How does a binder grip a helical surface where oily side chains lie among lysines and glutamates? It has to cover the hydrophobic patches while accommodating charges of both signs. The target here is a bacterial ribosomal protein L7/L12 C-terminal domain-containing protein, and the binder is a nanobody.

Target sequence: MVEKKIVDPKHYGLPPRTVLIKMGQKKFIIVIKRKSRIIMKDALMILKKAEIIKTKISGASVELEITAPICSKSIKFLKENGIKILKEIQD

Starting nanobody: EVQLVESGGGLVQPGGSLRLSCAASGFDFDYFVMYWVRQAPGKGLEWVATIFPDGVTTYYVDSVKGRFTISRDNAKKSLYLQMNSLRAEDTAVYYCARDVPADKYEEYRDENGLYRGQGTLVTVSS

Folding the sequences together gives this model.
């Protein structure tokens, strides 16, 4: 079982308000807790954060944990671009 | 099927320039973050540059920043890498790449989880 650690996002080039979990050496989870629906604008921002992590950590994988509903276009976009969504809330 | 075909490599002197091209087919190119990655002889795969679907959000490995420019033409389904001020250390096979979808990631475990083409060789030598 791999321990989850909340890490300082600034160490990975991310804004200080980003909630970032590190699992082992190269696996990261971006956590977004909010009520409002995740739309394509948000998905683009999430993907930018993931790419910044990958520029700092070679071979890093980034997953997404969300509490809000997410539109189907955004789900497809993130998955097609290599982001696993850990908890999808039905629309 | 996803197809990526790189071209434009060749032999160039230090300080020279090359422009690499990549023709994409078999997927909705406009939808994907695209990459250039490279592999020097006897070494692992190194990420070089990233470009987002918007054509303006870009990232570079530090060793090429200021010398290389990634660009894309979504209408032509094409990705480009302009390489200036080339150095011997830039010698590598260069690959155009995109991510494997996340739900296929564990089945298609290769280095970096990427679809990539056959590559184009860039040799920087006197």
């Amino acid at each position: 079982m791999v321990e989850k650690k909340i890490v300082d996002p600034k160490h990975y080039g991310l804004p200080p308000r980003t909630v970032l979990i590190k699992m082992g050496q190269k696996k990261f989870i971006i956590v977004i807790k909010r009520k409002s629906r995740i739309i394509m604008k948000d998905a683009l921002m999430i993907l930018k954060k993931a790419e910044i992590i990958k520029t700092k950590i070679s071979g890093a994988s980034v997953e997404l944990e969300i509490t809000a509903p997410i539109c189907s276009k955004s789900i497809k976009f993130l998955k097609e671009n290599g982001i696993k969504i850990l908890k999808e809330i039905q629309d | 099927e996803v197809q990526l075909v790189e071209s434009g490599g060749g032999l160039v002197q230090p300080g020279g320039s090359l422009r690499l091209s990549c023709a994409a087919s078999g997927f909705d190119f406009d939808y994907f973050v695209m990459y250039w990655v490279r592999q020097a002889p006897g070494k692992g795969l190194e990420w070089v540059a990233t470009i987002f679907p918007d054509g303006v959000t870009t990232y570079y490995v530090d060793s090429v920043k200021g010398r290389f420019t990634i660009s894309r033409d979504n209408a032509k389904k094409s990705l480009y890498l302009q390489m200036n001020s080339l150095r011997a250390e830039d010698t590598a096979v260069y690959y155009c790449a995109r991510d494997v979808p996340a739900d296929k990631y564990e089945e298609y475990r290769d280095e970096n989880g990427l679809y990539r083409g056959q590559g184009t060789l860039v040799t920087v030598s006197s």

All complexes are modelled, and every outcome is a prediction drawn from them, not a measurement. Numbering is sequential along each chain, without an antibody scheme. Mutations are always in the binder, and each mutant is compared with the baseline, the best design so far.

## Positions 32 and 98

Can F to I at position 32, with R to G at 98, be regarded as beneficial?

Result: No, the pair is predicted to be highly detrimental. F32 in CDR1 rests against target E80, which R98 in CDR3 only grazes. The mutant cannot be placed reliably, so its contacts offer no explanation.

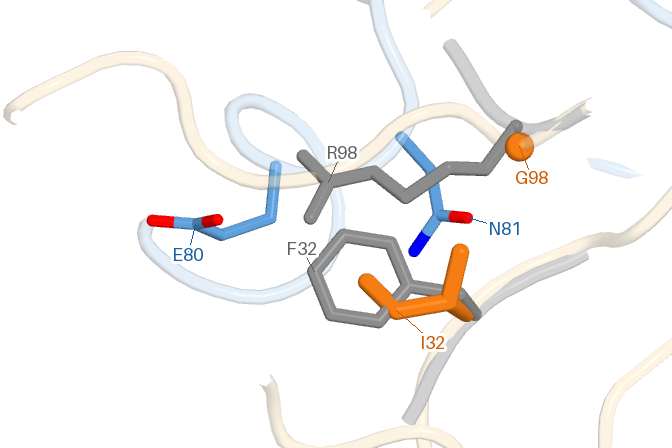
F to I at 32 and R to G at 98, overlaid on the baseline pose, with old side chains gray, new ones orange, and target E80 and N81 blue. These views use one predicted model apiece and draw its polar contacts as dashes; a bond that most other predictions lack is treated as absent in the text.

## Positions 31 and 112

Do Y to F at position 31 and N to Y at 112 make a better binder?

Result: Yes, a far better one by prediction, and both enter the baseline. In CDR1, F31 keeps tyrosine's contact with target F77 and its backbone hydrogen bond to N81, and adds target K76 and E80. Losing the hydroxyl may let the ring settle closer. Residue 112 in CDR3 only brushes the target either way, though its share cannot be separated.

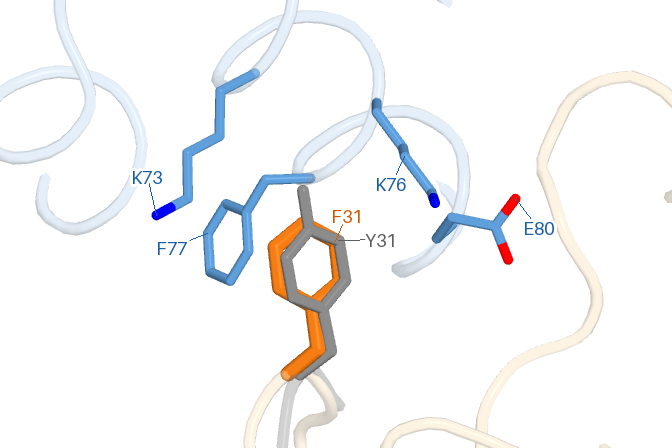
Y to F at 31, beside target K76, F77 and E80.

## Position 99

Suppose D to L at position 99 were present. Would the binder become poorer?

Result: No, it is predicted to be better, and L99 is kept. Both CDR3 side chains touch target N81, but aspartate also sits near the negative target E51. Leucine probably relieves that repulsion.

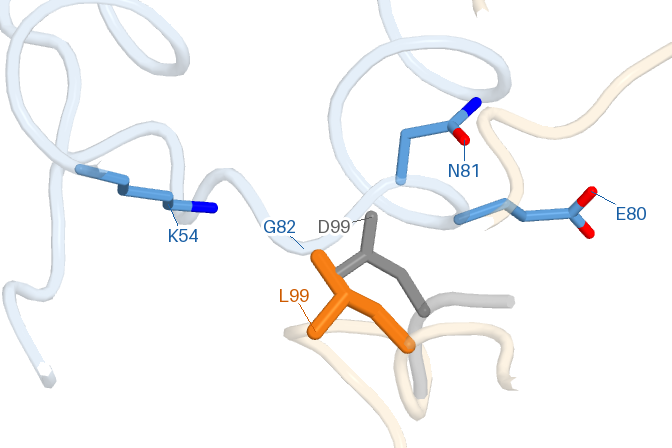
D to L at 99, beside target K54 and N81.

## Positions 52 and 57

Can F to D at position 52, with T to Y at 57, be considered helpful?

Result: No, predicted binding suffers greatly. F52 in CDR2 covers target L44, L47, K48 and E51, whereas aspartate holds no lasting contact. Residue 57 still meets target K48, and binder V33 gains target E51. Uncovering the hydrophobic patch is the likely cost.

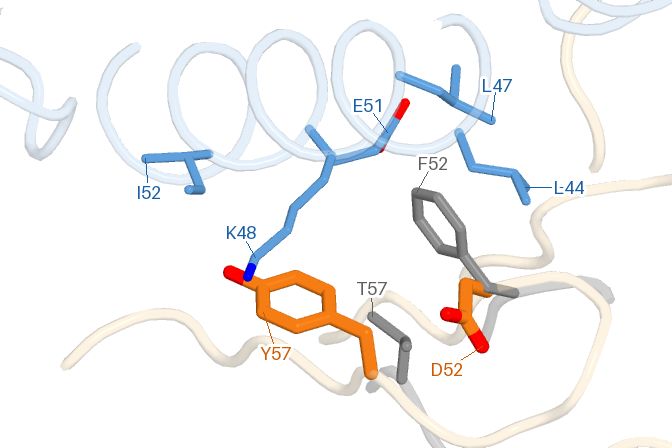
F to D at 52 and T to Y at 57, beside target L47, K48 and E51.

## Position 53

Does P to L at position 53 make a better binder?

Result: No, a worse one in the model. Proline only skims target F77. Leucine presses on target L44 and F77, but binder F31 loses target K76 and F77, suggesting that the larger residue displaces it.

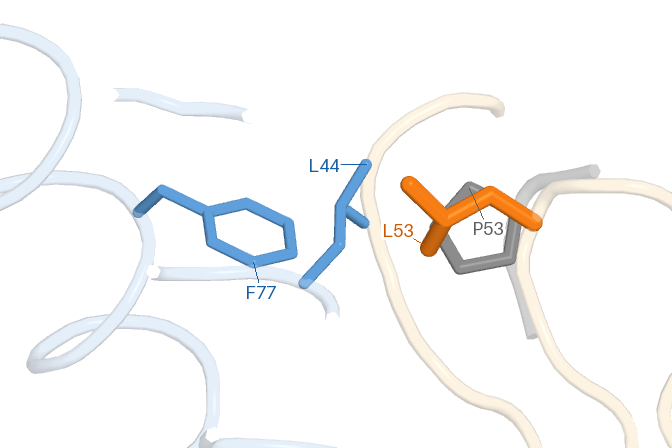
P to L at 53, beside target L44 and F77.

## Position 35

Suppose Y to F at position 35 were present. Would binding weaken?

Result: Yes, it is predicted to weaken sharply. The ring still touches target E51, but its hydrogen bond to that glutamate disappears, as does the one from binder T50. The hydroxyl seems to anchor a small polar network.

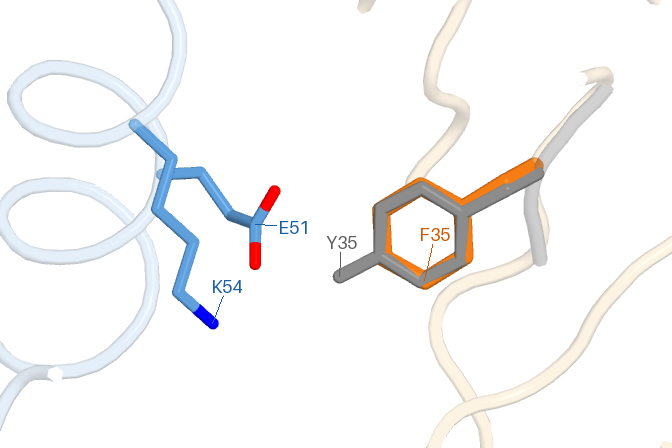
Y to F at 35, beside target E51 and K54.

## Positions 32 and 101

Can F to K at position 32, with P to Y at 101, benefit engagement?

Result: No, the computed effect is strongly detrimental. Both positions stay against target E80, K32 hydrogen-bonds to its backbone, and Y101 reaches target K79. These added contacts do not explain the decline.

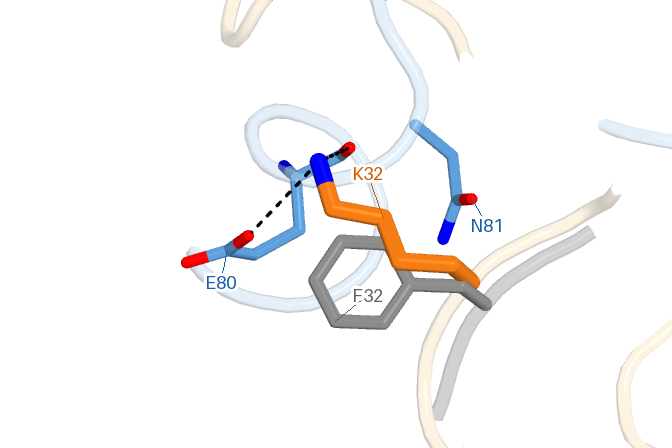
F to K at 32, beside target E80 and N81.

## Positions 50 and 57

Do T to N at position 50 and T to E at 57 improve the binder?

Result: No, it is predicted to be much worse. N50 retains the hydrogen bond to target E51 but loses threonine's close fit against it, which may matter. E57 stays against target K48 and adds a salt bridge, without rescuing the pair.

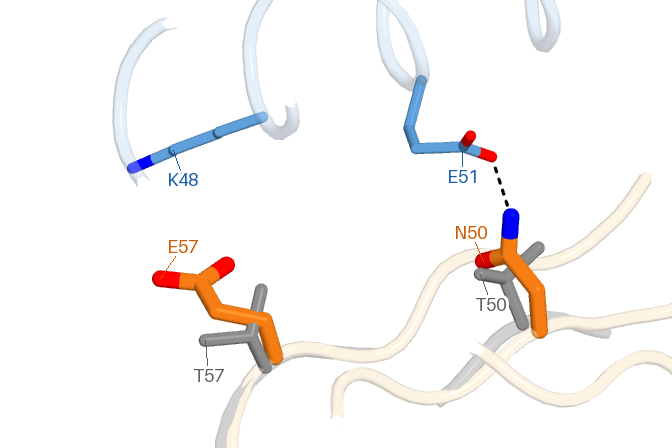
T to N at 50 and T to E at 57, beside target K48 and E51.

## Positions 50 and 52

Suppose T to R at position 50 and F to W at 52 were present. Would the binder become poorer?

Result: Yes, far poorer by prediction. T50 and F52 converge on target E51. Two bulkier residues may crowd that spot, but the mutant has no dependable placement to confirm this.

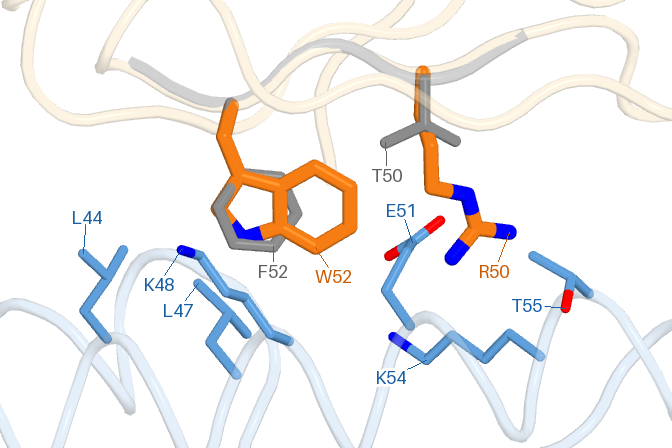
T to R at 50 and F to W at 52, overlaid on the baseline pose beside target L47, K48 and E51.

## Positions 31 and 52

Can F to M at position 31, with F to W at 52, be regarded as beneficial?

Result: No, the predicted harm is large. The baseline's rings sit against target F77 and L47, respectively. With both replaced, the binding arrangement is uncertain, and neither mutation can be blamed alone.

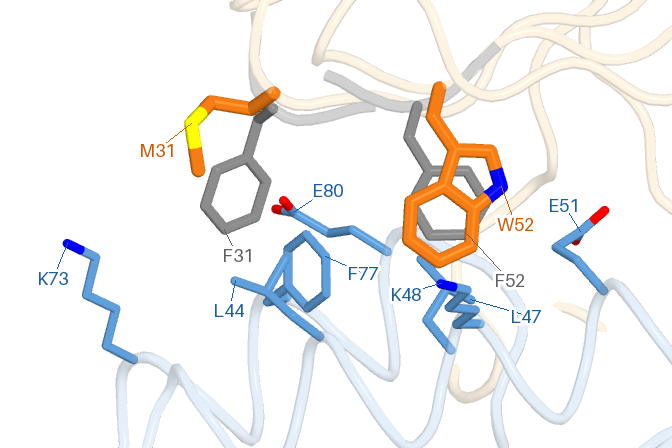
F to M at 31 and F to W at 52, beside target L47, E51 and F77.

## Positions 31 and 101

Do F to Y at position 31 and P to A at 101 make a better binder?

Result: No, a worse one is predicted. Y31 keeps the backbone hydrogen bond to target N81 but gives up K76, F77 and E80. A101 touches target E80 as proline does, so suspicion falls on the added hydroxyl.

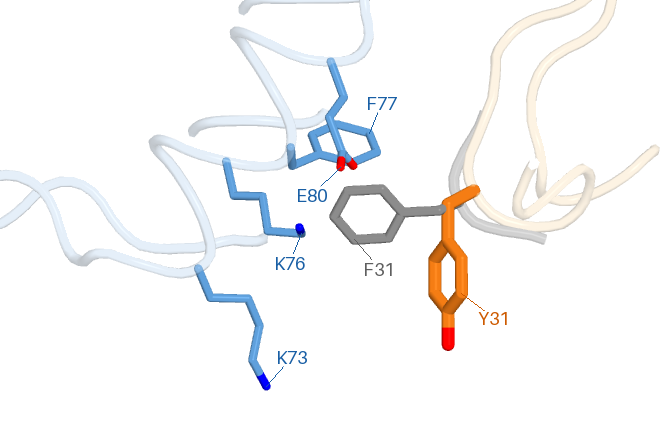
F to Y at 31, beside target K76, F77 and E80.

## Positions 31 and 59

Suppose F to I at position 31 and Y to S at 59 were present. Would binding suffer?

Result: Yes, severely in the model. One lost ring spans target K76, F77 and E80, and the other target E51, I52 and T55. Smaller residues probably cover less, although the mutant's contacts cannot be trusted.

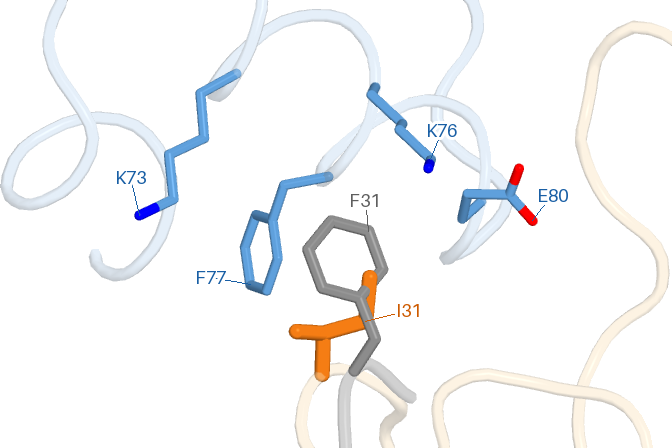
F to I at 31, beside target K76, F77 and E80.

## Positions 31 and 57

Can F to R at position 31, with T to Q at 57, be counted as helpful?

Result: No, predicted binding falls steeply. F31 lies against target K76 and F77, and T57 against target K48. Arginine may be unwelcome near lysine, but without a reliable mutant structure this is conjecture.

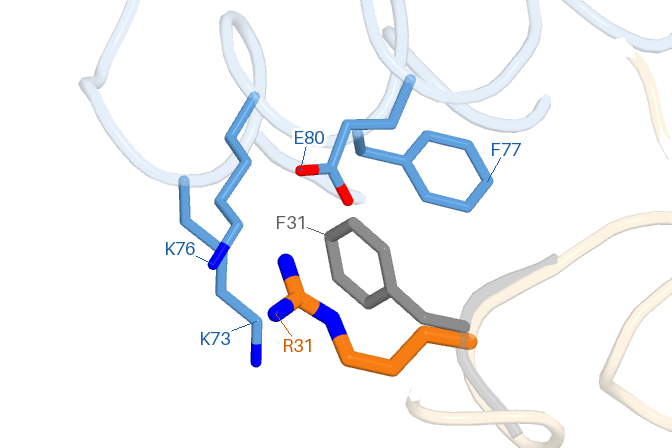
F to R at 31, overlaid on the baseline pose beside target K73, K76 and F77.

## Positions 31 and 35

Do F to Y at position 31 and Y to K at 35 improve the binder?

Result: No, it is expected to be worse. Y31 again keeps only its backbone bond to target N81. K35 forms a salt bridge with target E51 in place of tyrosine's hydrogen bond and ring contact. Either change could contribute.

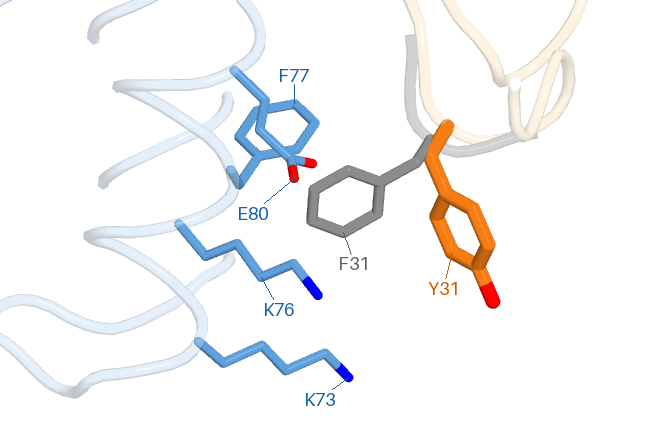
F to Y at 31, near target K73, F77 and E80.

## Positions 32 and 59

Suppose F to Y at position 32 and Y to D at 59 were present. Would the binder become poorer?

Result: Yes, a poorer one is predicted. Y32 adds a hydrogen bond to target E80, but D59 leaves target E51 and I52 and scarcely reaches T55. Binder T50 also loses target E51. The losses apparently outweigh the gain.

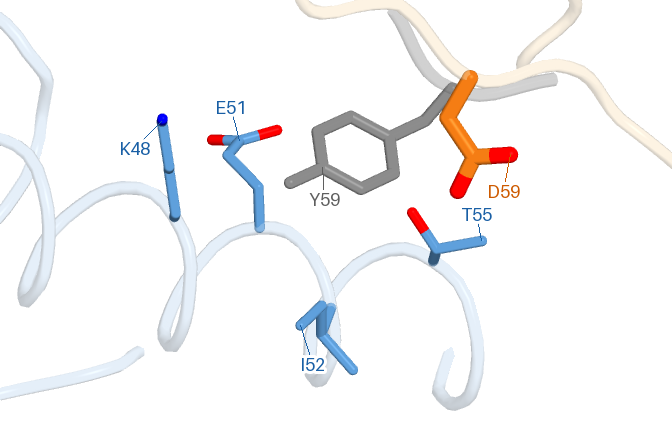
Y to D at 59, beside target E51, I52 and T55.

## Positions 99 and 101

Can L to Q at position 99, with P to W at 101, be regarded as beneficial?

Result: No, the pair is predicted to be inconsequential, and the baseline stands. Existing contacts persist, while Q99 adds target G82 and W101 adds target K79. Glutamine is neutral, which fits the idea that position 99 mainly needs to avoid negative charge.

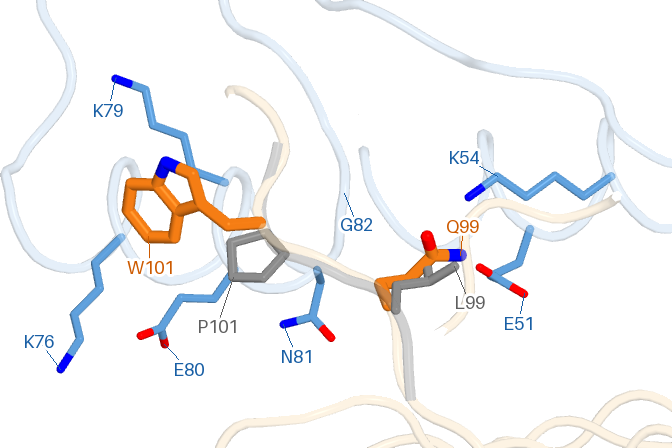
L to Q at 99 and P to W at 101, beside target K79, E80, N81 and G82.

## Positions 32 and 52

Do F to Y at position 32 and F to M at 52 make a better binder?

Result: Yes, by prediction they do, and both join the baseline. Y32 adds a hydrogen bond to target E80, and M52 keeps target L47, K48 and E51 while releasing L44. Target K48 gains a salt bridge from binder D54 and a hydrogen bond from binder T57, although binder T50 loses its bond to target E51. Flexible methionine may let CDR2 resettle, but neither mutation is tested alone.

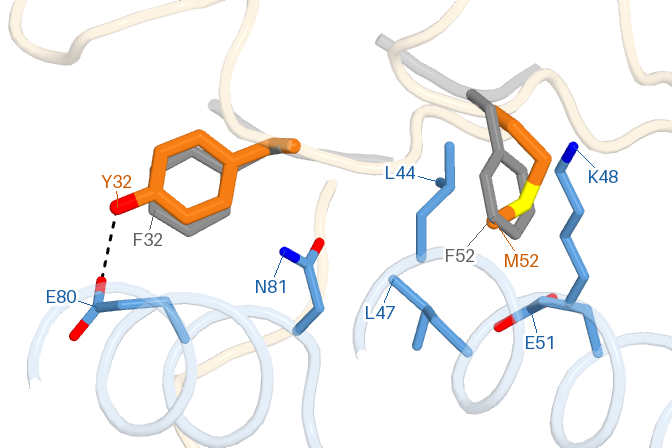
F to Y at 32 and F to M at 52, beside target L47, K48, E51 and E80.

## Position 50

Suppose T to D at position 50 were present. Would binding weaken?

Result: Yes, greatly in the model. Threonine's contact with target E51 gives way to two neighbouring negative charges, which probably repel. Binder M52 also loses target E51, and binder T57 its hydrogen bond to target K48.

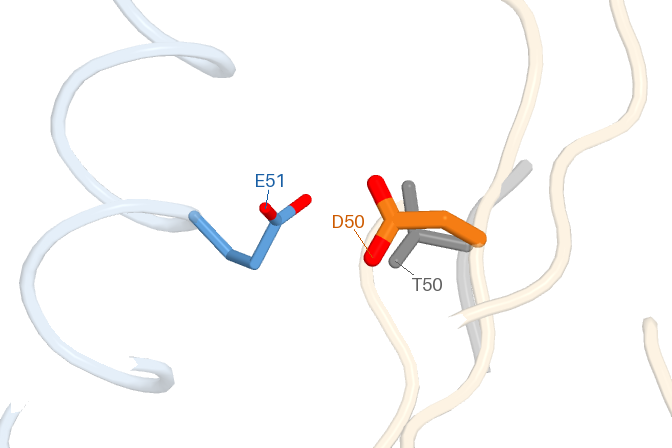
T to D at 50, beside target E51.

## What this target wants

The best design carries F31, Y32, M52, L99 and Y112, and is predicted to bind far better than the start.

Final nanobody: EVQLVESGGGLVQPGGSLRLSCAASGFDFDFYVMYWVRQAPGKGLEWVATIMPDGVTTYYVDSVKGRFTISRDNAKKSLYLQMNSLRAEDTAVYYCARLVPADKYEEYRDEYGLYRGQGTLVTVSS

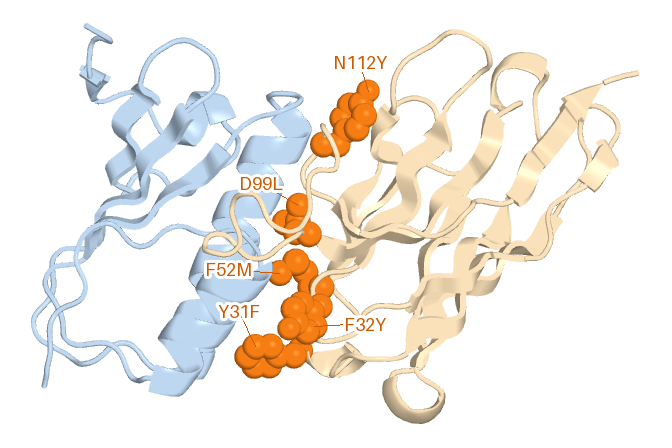
The final complex, with the target pale blue, the binder pale orange and side chains that differ from the start as orange spheres.

The predictions favor a binder with phenylalanine at 31 against target F77 and an aromatic residue at 32 against target E80. Backbone hydrogen bonds link binder 31 and 33 to target N81, and binder 102 to target K79. Around target E51, the favored set is a hydrogen-bonding tyrosine at 35, a small neutral threonine at 50, a hydrophobic methionine or phenylalanine at 52, and tyrosine at 59.

The predictions disfavor acidic side chains near target E51, loss of the hydroxyl at 35, and leucine at 53. Tryptophan at 52 also fares badly, though it appears only in paired mutations. Extra contacts alone do not ensure better predicted binding, particularly when they displace existing ones.